Refining a helical minibinder against an XRE family transcriptional regulator

One arginine stands out on the target, an XRE family transcriptional regulator. It projects from a helix and meets the starting binder in two ways, packing against aromatic rings and pairing with a glutamate. The binder has 67 residues in three helices, and each candidate is made from the best design so far, the parent, and compared with it. All structures here are computed rather than measured, so read every effect on binding as a prediction.

Target sequence: MTEKTIFDRLDAYIKSNYVEEAIDFICDEVTDHTQDDPDDPFTMVSESVSCRAVTDSDLELLDEDMEETFQDVLLGFLKSKGIKEDSDLANKIPIDRNLLTKIRENADFVPIKNLVILLGLGLELNREEMDLLLRSARYRLSRSHKDELVVAFCVENKIYDVKLIDQLLDDQELPLITQRI

Starting binder: SRPLRMFYKYIKPMTIKELQQEAVELMFEVIYFFRQGDKENQMLYLMEYMITTQLIERKEREEAANQ

The two are predicted to dock like this:
Amino acid sequence: MTEKTIFDRLDAYIKSNYVEEAIDFICDEVTDHTQDDPDDPFTMVSESVSCRAVTDSDLELLDEDMEETFQDVLLGFLKSKGIKEDSDLANKIPIDRNLLTKIRENADFVPIKNLVILLGLGLELNREEMDLLLRSARYRLSRSHKDELVVAFCVENKIYDVKLIDQLLDDQELPLITQRI
Amino acid sequence: SRPLRMFYKYIKPMTIKELQQEAVELMFEVIYFFRQGDKENQMLYLMEYMITTQLIERKEREEAANQ
């Protein structure tokens, strides 16, 4: 069989995107990006943006006071994804029903990283939405951690089944999402 | 915008070394989504990359001024 399994695709994704291994690979790919315009990564990607430089004034605008918390972001996704009852989400993913109650009752409460990831998977967030949820909790997915690459791969490919994701992690000999919740 | 403001809040306290690592990871995201043809995500991560590099430059200027 010549078609790639999801496990083969994941293995290739990790090899191409893991920071310690991927830096040399990406640079070689960009350099071999041939006789076209300059192969500078910035030049390569600029065609989809207006080529506007970011200035210190732009940073000041971004630095305006933001009152939005992890609770606000999560509750916003519950509403926008049409989740009416906390049990609807808790039936999709291995979380304690009391987790959502605790989040609702305490604006300062932030769950551990894997619980935030599970919440995003249950909400079927795309990569941008998942990054927003994680950043509101002061987490991120890093390409320097292979288990986080697996999560990124899954979200980017709309794989939200936690059992399947744990199987992908296990195949790569990485810690399961459910192992430390 | 809201995603970029949240991103800036996340990176603002980082050291220059941490920001340089973040910029590399963001460029990998940009290249990945460029290859996938996902222009929306490509643009988002490019904006985040540009914000990160501008913050690096600002912090470098601030360190030079403190000599």

The first candidate is Y8N/F33L/R61Y. In the parent, Y8 on helix 1 lies against target L59, L62 and D63, F33 on helix 2 grazes target R127 and E156, and R61 on helix 3 pairs with target D56. The edits are expected to hurt badly, and no reliable bound arrangement emerges. Losing both an aromatic cover for two leucines and a salt bridge could explain it.

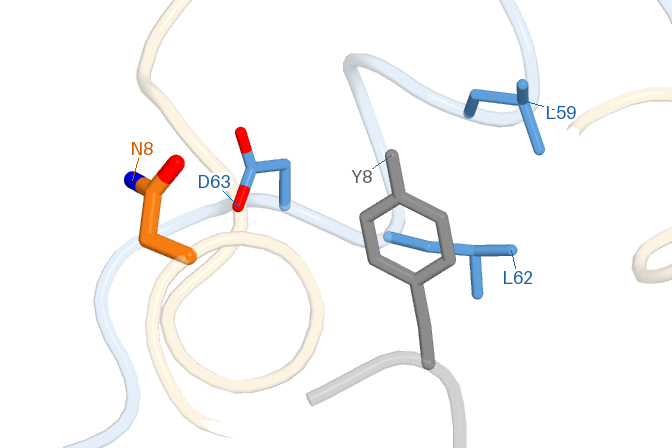
Y8N laid onto the parent's pose, with the old side chain gray, the new one orange and target L59, L62 and D63 blue. Here and below, any dashes link polar atoms that lie close in one sampled model; the discussion ignores those that don't recur across predictions.

F7V/E25V/E29D alters residues facing the target's arginines. Binder F7 rests on target R135, the arginine described above. On helix 2, E25 pairs with target R140 and hydrogen bonds to S142, while E29 bridges target R127 and R143. This set, too, is expected to hurt greatly. The binder cannot be placed with confidence, perhaps because valine supplies neither the ring at 7 nor the charge at 25.

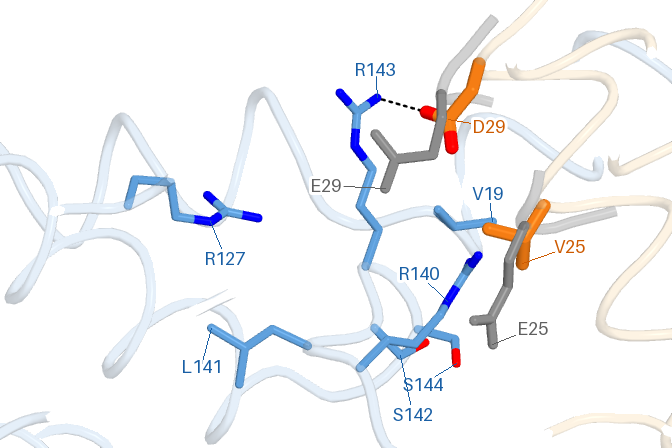
E25V and E29D near target R127, R140, S142 and R143.

I31M changes a helix 2 residue that only brushes target I26. It is expected to help a great deal, and this candidate becomes the parent. The methionine settles against target M44 and V45, and binder L46 picks up target F42. A longer, unbranched side chain probably reaches nonpolar surface that isoleucine cannot.

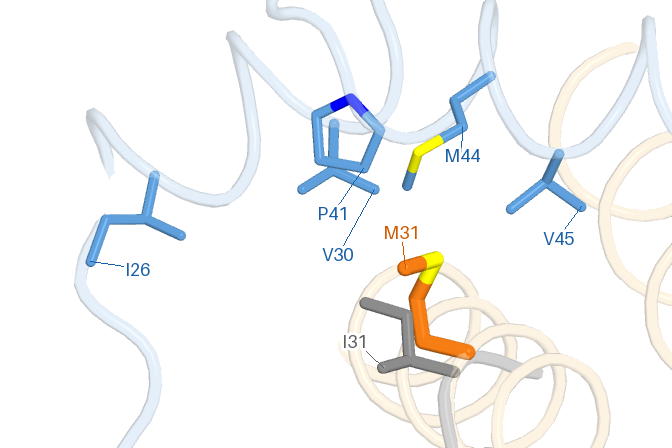
I31M among target I26, P41, M44 and V45.

Next comes K9D/M43L/Y49H. Binder K9 hydrogen bonds to the backbone of target E68, and on helix 3, M43 touches target V49 and C51 while Y49 engages target V30, H33 and F42. Together the edits are expected to hurt severely, leaving no dependable pose. An aspartate beside target E68 is a plausible culprit, though the other edits may contribute.

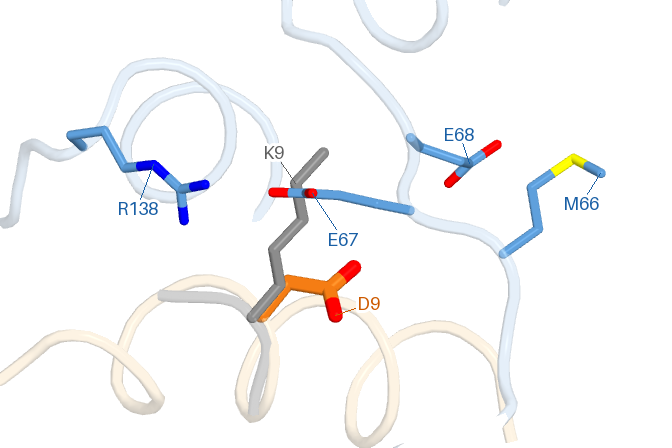
K9D beside target M66, E67, E68 and R138.

In M6L/Q54E/R61D, the original M6 sits among target M66, E68, L132 and S136, while binder Q54 hydrogen bonds to target D56 and binder R61 pairs with it. The combination is expected to hurt heavily. There is no trustworthy complex to inspect, but replacing two partners of an aspartate with acids suggests repulsion.

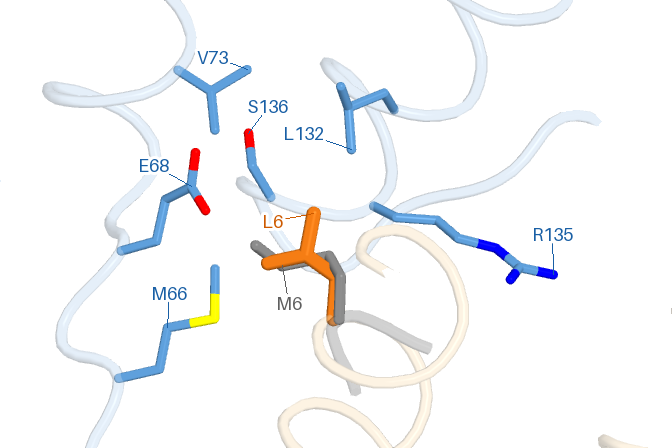
M6L among target M66, E68, L132 and S136.

V24W enlarges a helix 2 valine that touches target C27 and V30. It is expected to hurt. The tryptophan reaches target V19, A22, I26 and V30 and bonds to the backbone of E20, yet binder Y32 loses target Y13 and E156, and binder L44 loses target E128. The bulky ring may buy local contact by shifting the rest of the interface.

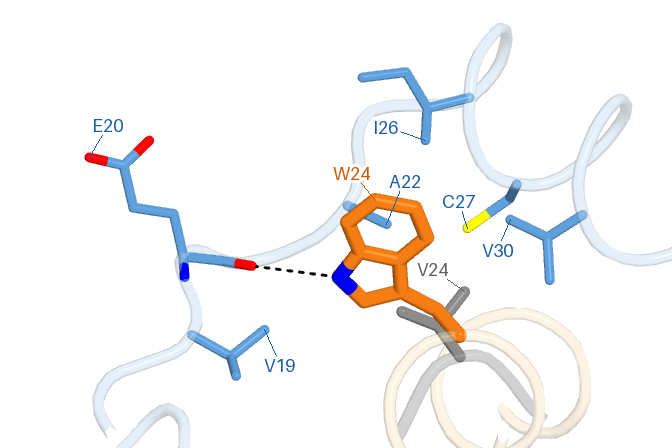
V24W with target V19, E20, A22, I26, C27 and V30.

K9R/Y10F/L46F keeps each side chain's general character. Binder K9 bonds to the backbone of target E68, binder Y10 lies along target R135, R138 and R140, and binder L46 touches target F42, V45 and C51. These edits are expected to help, and all are carried forward. R9 keeps the backbone bond and adds packing on target M66, despite the like charge of target R138 nearby. F10 gives up a hydrogen bond to target R140 but gains target Y139, and F46 spans target F42, S46, V49 and C51. Fuller packing is the likely benefit, though no single edit can claim it.

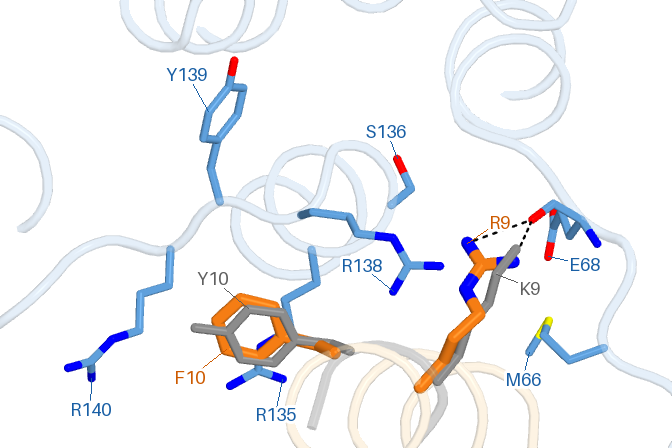
Y10F and K9R near target M66, E68, R135, R138, Y139 and R140.

Q20K/E22M/E29D lies wholly on helix 2, where Q20 touches target C27, E22 pairs with target R140, and E29 bridges target R127 and R143 close to the acidic E156. The set is expected to help and gives the new parent. K20 has no lasting contact, and M22 lies on target R140 without a salt bridge. D29 holds both arginines and is clear of target E156, though now near target D131. These contacts do not clearly explain the gain, but E29D is evidently tolerable here, which points suspicion at the valines that accompanied it earlier.

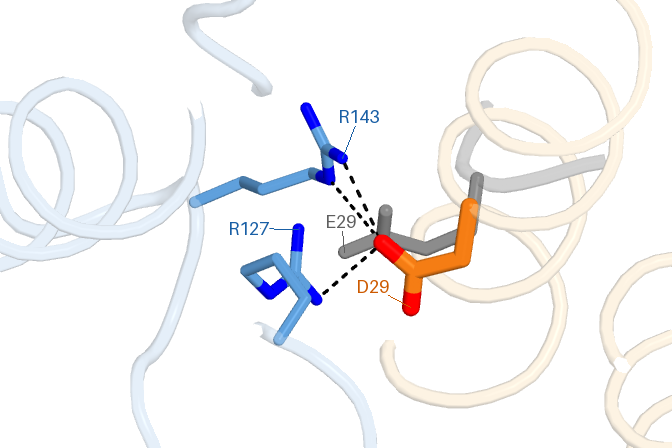
E29D with target R127 and R143.

K17R swaps one basic residue for another on helix 2, where the lysine leans on target I23. It is expected neither to help nor to hurt, so the parent stays. The arginine only skims target E21, A22 and D24, suggesting a peripheral position.

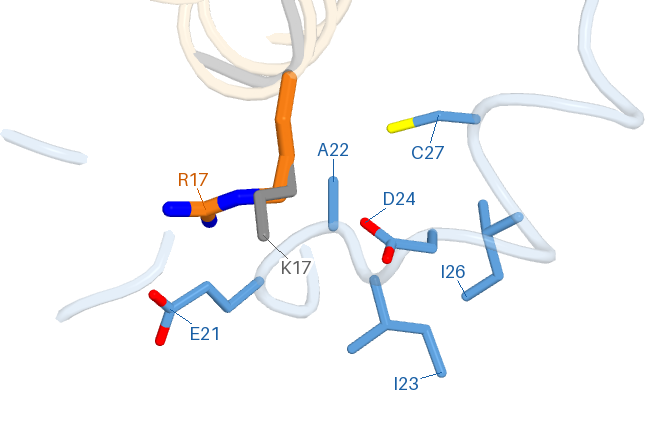
K17R near target E21, A22, I23 and D24.

R5V/F33E/L44V touches every helix. Binder R5 lies across target L62 and M66, binder F33 rests on target R127, and binder L44 just reaches target E128. The predicted effect is to hurt binding. V5 contacts target E64 and M66 but not L62, while E33 and V44 hold nothing consistently. Lost packing seems the likely cost, and the new acid forms no salt bridge to repay it.

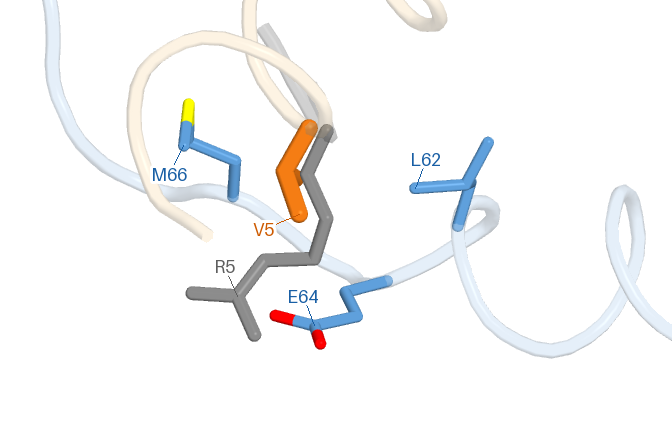
R5V beside target L62, E64 and M66.

E25Y replaces the glutamate that pairs with target R140 and hydrogen bonds to target S142 and the R143 backbone. This one edit is expected to hurt sharply. The tyrosine still packs against target V19, S142 and R143 and makes hydrogen bonds of its own, but the salt bridge is gone and binder M22 also leaves target R140. The charge appears to matter, which fits the earlier candidate containing E25V.

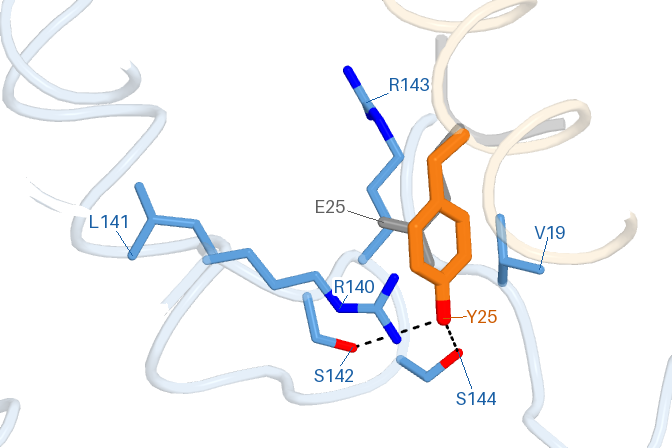
E25Y against target V19, R140, S142, R143 and S144.

With M6Y/R9A/Y49L, the residues replaced are M6, nestled among target M66, E68, V73, L132 and S136; R9, bonded to the backbone of target M66 and E68; and Y49, on target F42. The candidate is expected to hurt considerably. Y6 keeps the same neighbors and adds hydrogen bonds to target E68, but A9 loses the backbone bonds and L49 loses steady contact. Those losses may dominate, although crowding by the tyrosine is also possible.

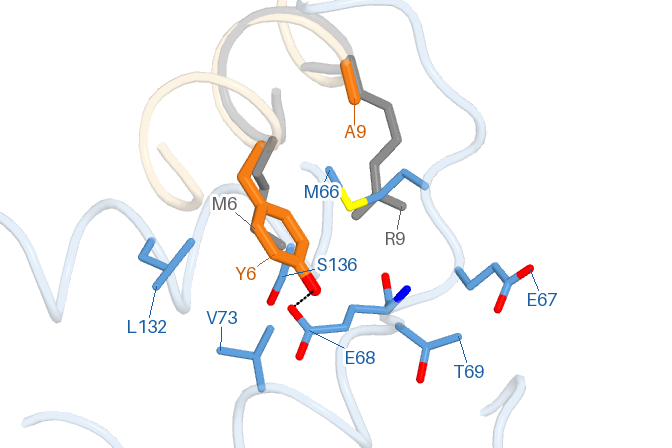
M6Y and R9A among target M66, E68, V73, L132 and S136.

M6I/D29E/F46M changes that same methionine, the aspartate between target R127 and R143, and the ring on target F42, S46, V49 and C51. It is expected to hurt. I6 gains target R135 but misses E68 and V73, M46 misses target C51, and E29 keeps both salt bridges. A poorer fit at the two nonpolar positions is a reasonable reading.

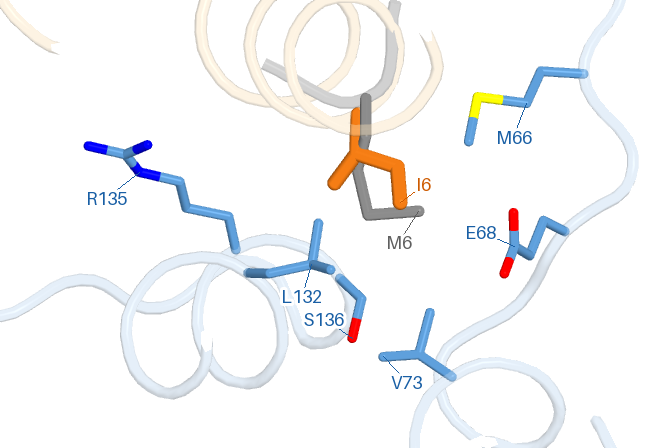
M6I with target M66, E68, V73, L132, R135 and S136.

N41A trims a helix 3 asparagine that touches target E128. Essentially no change in binding is expected, and the parent is kept. Alanine scarcely reaches that glutamate, so the contact is probably worth little.

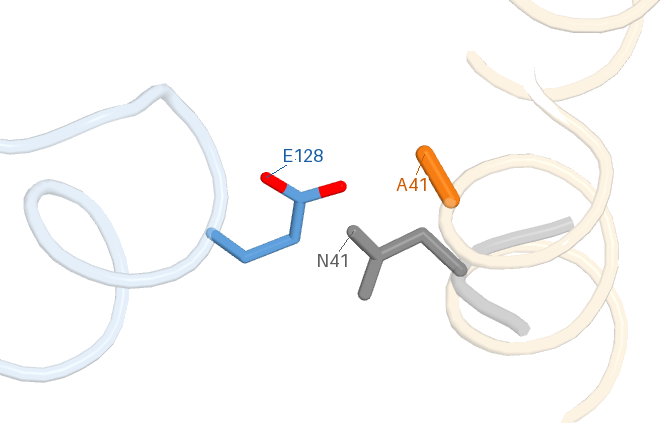
N41A beside target E128.

Y8K/K17V/E48A replaces the ring on target L59, L62 and D63, the lysine on target I23, and the helix 3 glutamate paired with target R135. Expect it to hurt badly, as the model finds no convincing pose. Both candidates lacking binder Y8 behave this way, which suggests that the ring matters, but each also removes a salt bridge.

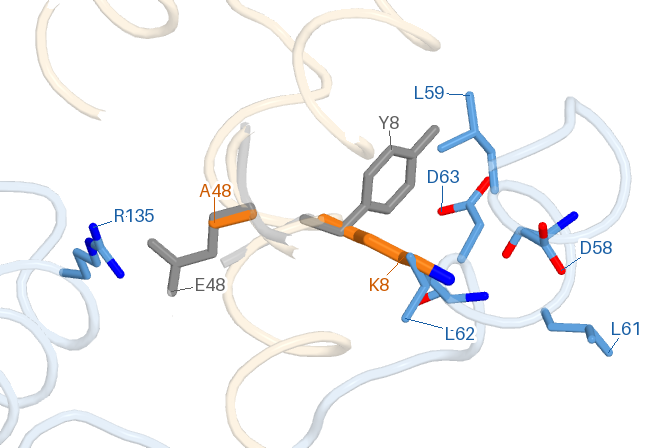
Y8K and E48A laid onto the parent's pose, with target L59, L62, D63 and R135.

In L4I/Y32Q/Q54E, binder L4 starts out grazing target L62, binder Y32 lies on target R127 and E156, and binder Q54 packs along target V54, T55 and L59 while bonding to D56. The edits are expected to hurt a great deal. I4 packs against target L62 and Q32 bonds to target N17 and R143, but binder D29 loses its salt bridge to target R127. E54 also puts a negative charge beside target D56, a likely liability in both candidates that carry it, though never tested alone.

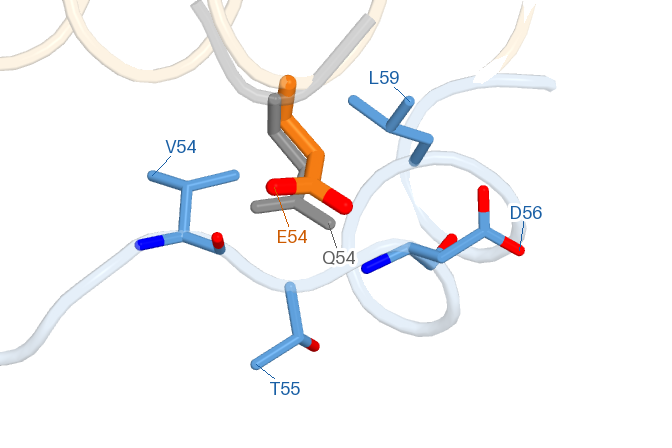
Q54E next to target V54, T55, D56 and L59.

Y32D/Y45L/Y49R replaces three tyrosines: Y32 on target R127 and E156, Y45 on target E128 and bonded to D131, and Y49 on target F42. This is expected to hurt. D32 gains a salt bridge to target R143 and R49 still touches target F42, but L45 has no steady partner. The new ion pair apparently fails to make up for what the rings provide.

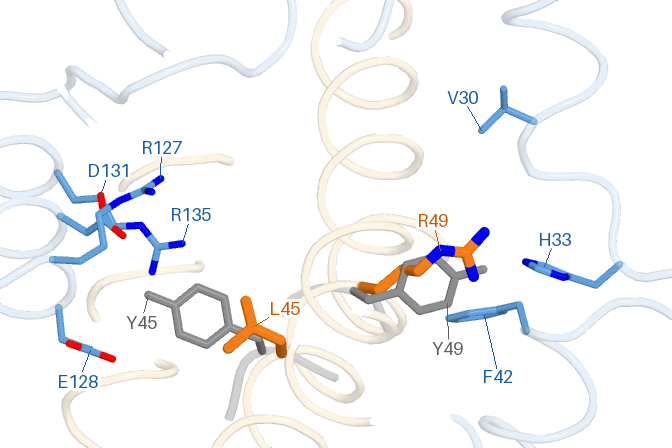
Y49R and Y45L with target F42, R127, E128 and D131.

The best design overall carries K9R/Y10F/Q20K/E22M/E29D/I31M/L46F. Its interface is modeled with confidence, and it is predicted to bind far better than the start.

Final binder: SRPLRMFYRFIKPMTIKELKQMAVELMFDVMYFFRQGDKENQMLYFMEYMITTQLIERKEREEAANQ

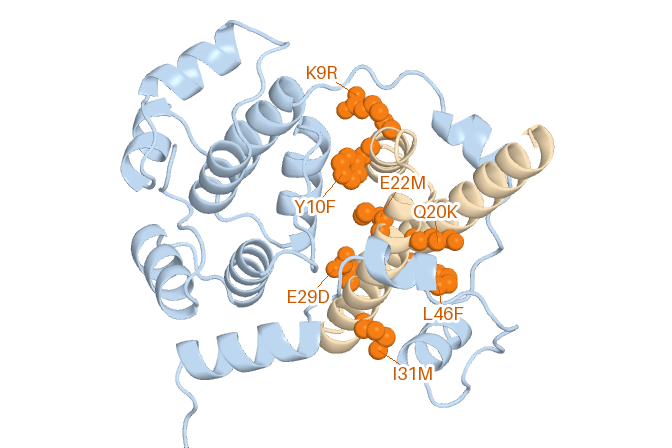
The final complex, with the target pale blue, the binder pale orange and side chains that differ from the start as orange spheres.

The predictions favor a binder that fills the target's nonpolar patches and complements its charges. The clearest single gain is methionine at 31, which ends up against target P41, F42 and V45. With support only from combined edits, they also favor phenylalanine at 46 over target F42, V49 and C51, methionine at 6 reaching target V73 and L132, arginine at 9 on the backbone of target M66 and E68, and aromatic rings at 8, 10, 32, 45 and 49.

The target's arginines are best met by acids, most clearly glutamate at 25 for R140, along with aspartate at 29 for R127 and R143 and glutamate at 48 for R135. Target D56 appears to prefer a neutral donor at 54 and a positive charge at 61, while binder positions 17 and 41 tolerate the single edits tried. The predictions argue against acids facing target D56 or E68, tryptophan at 24, and trading the charge at 25 for a larger side chain, however well it seems to pack.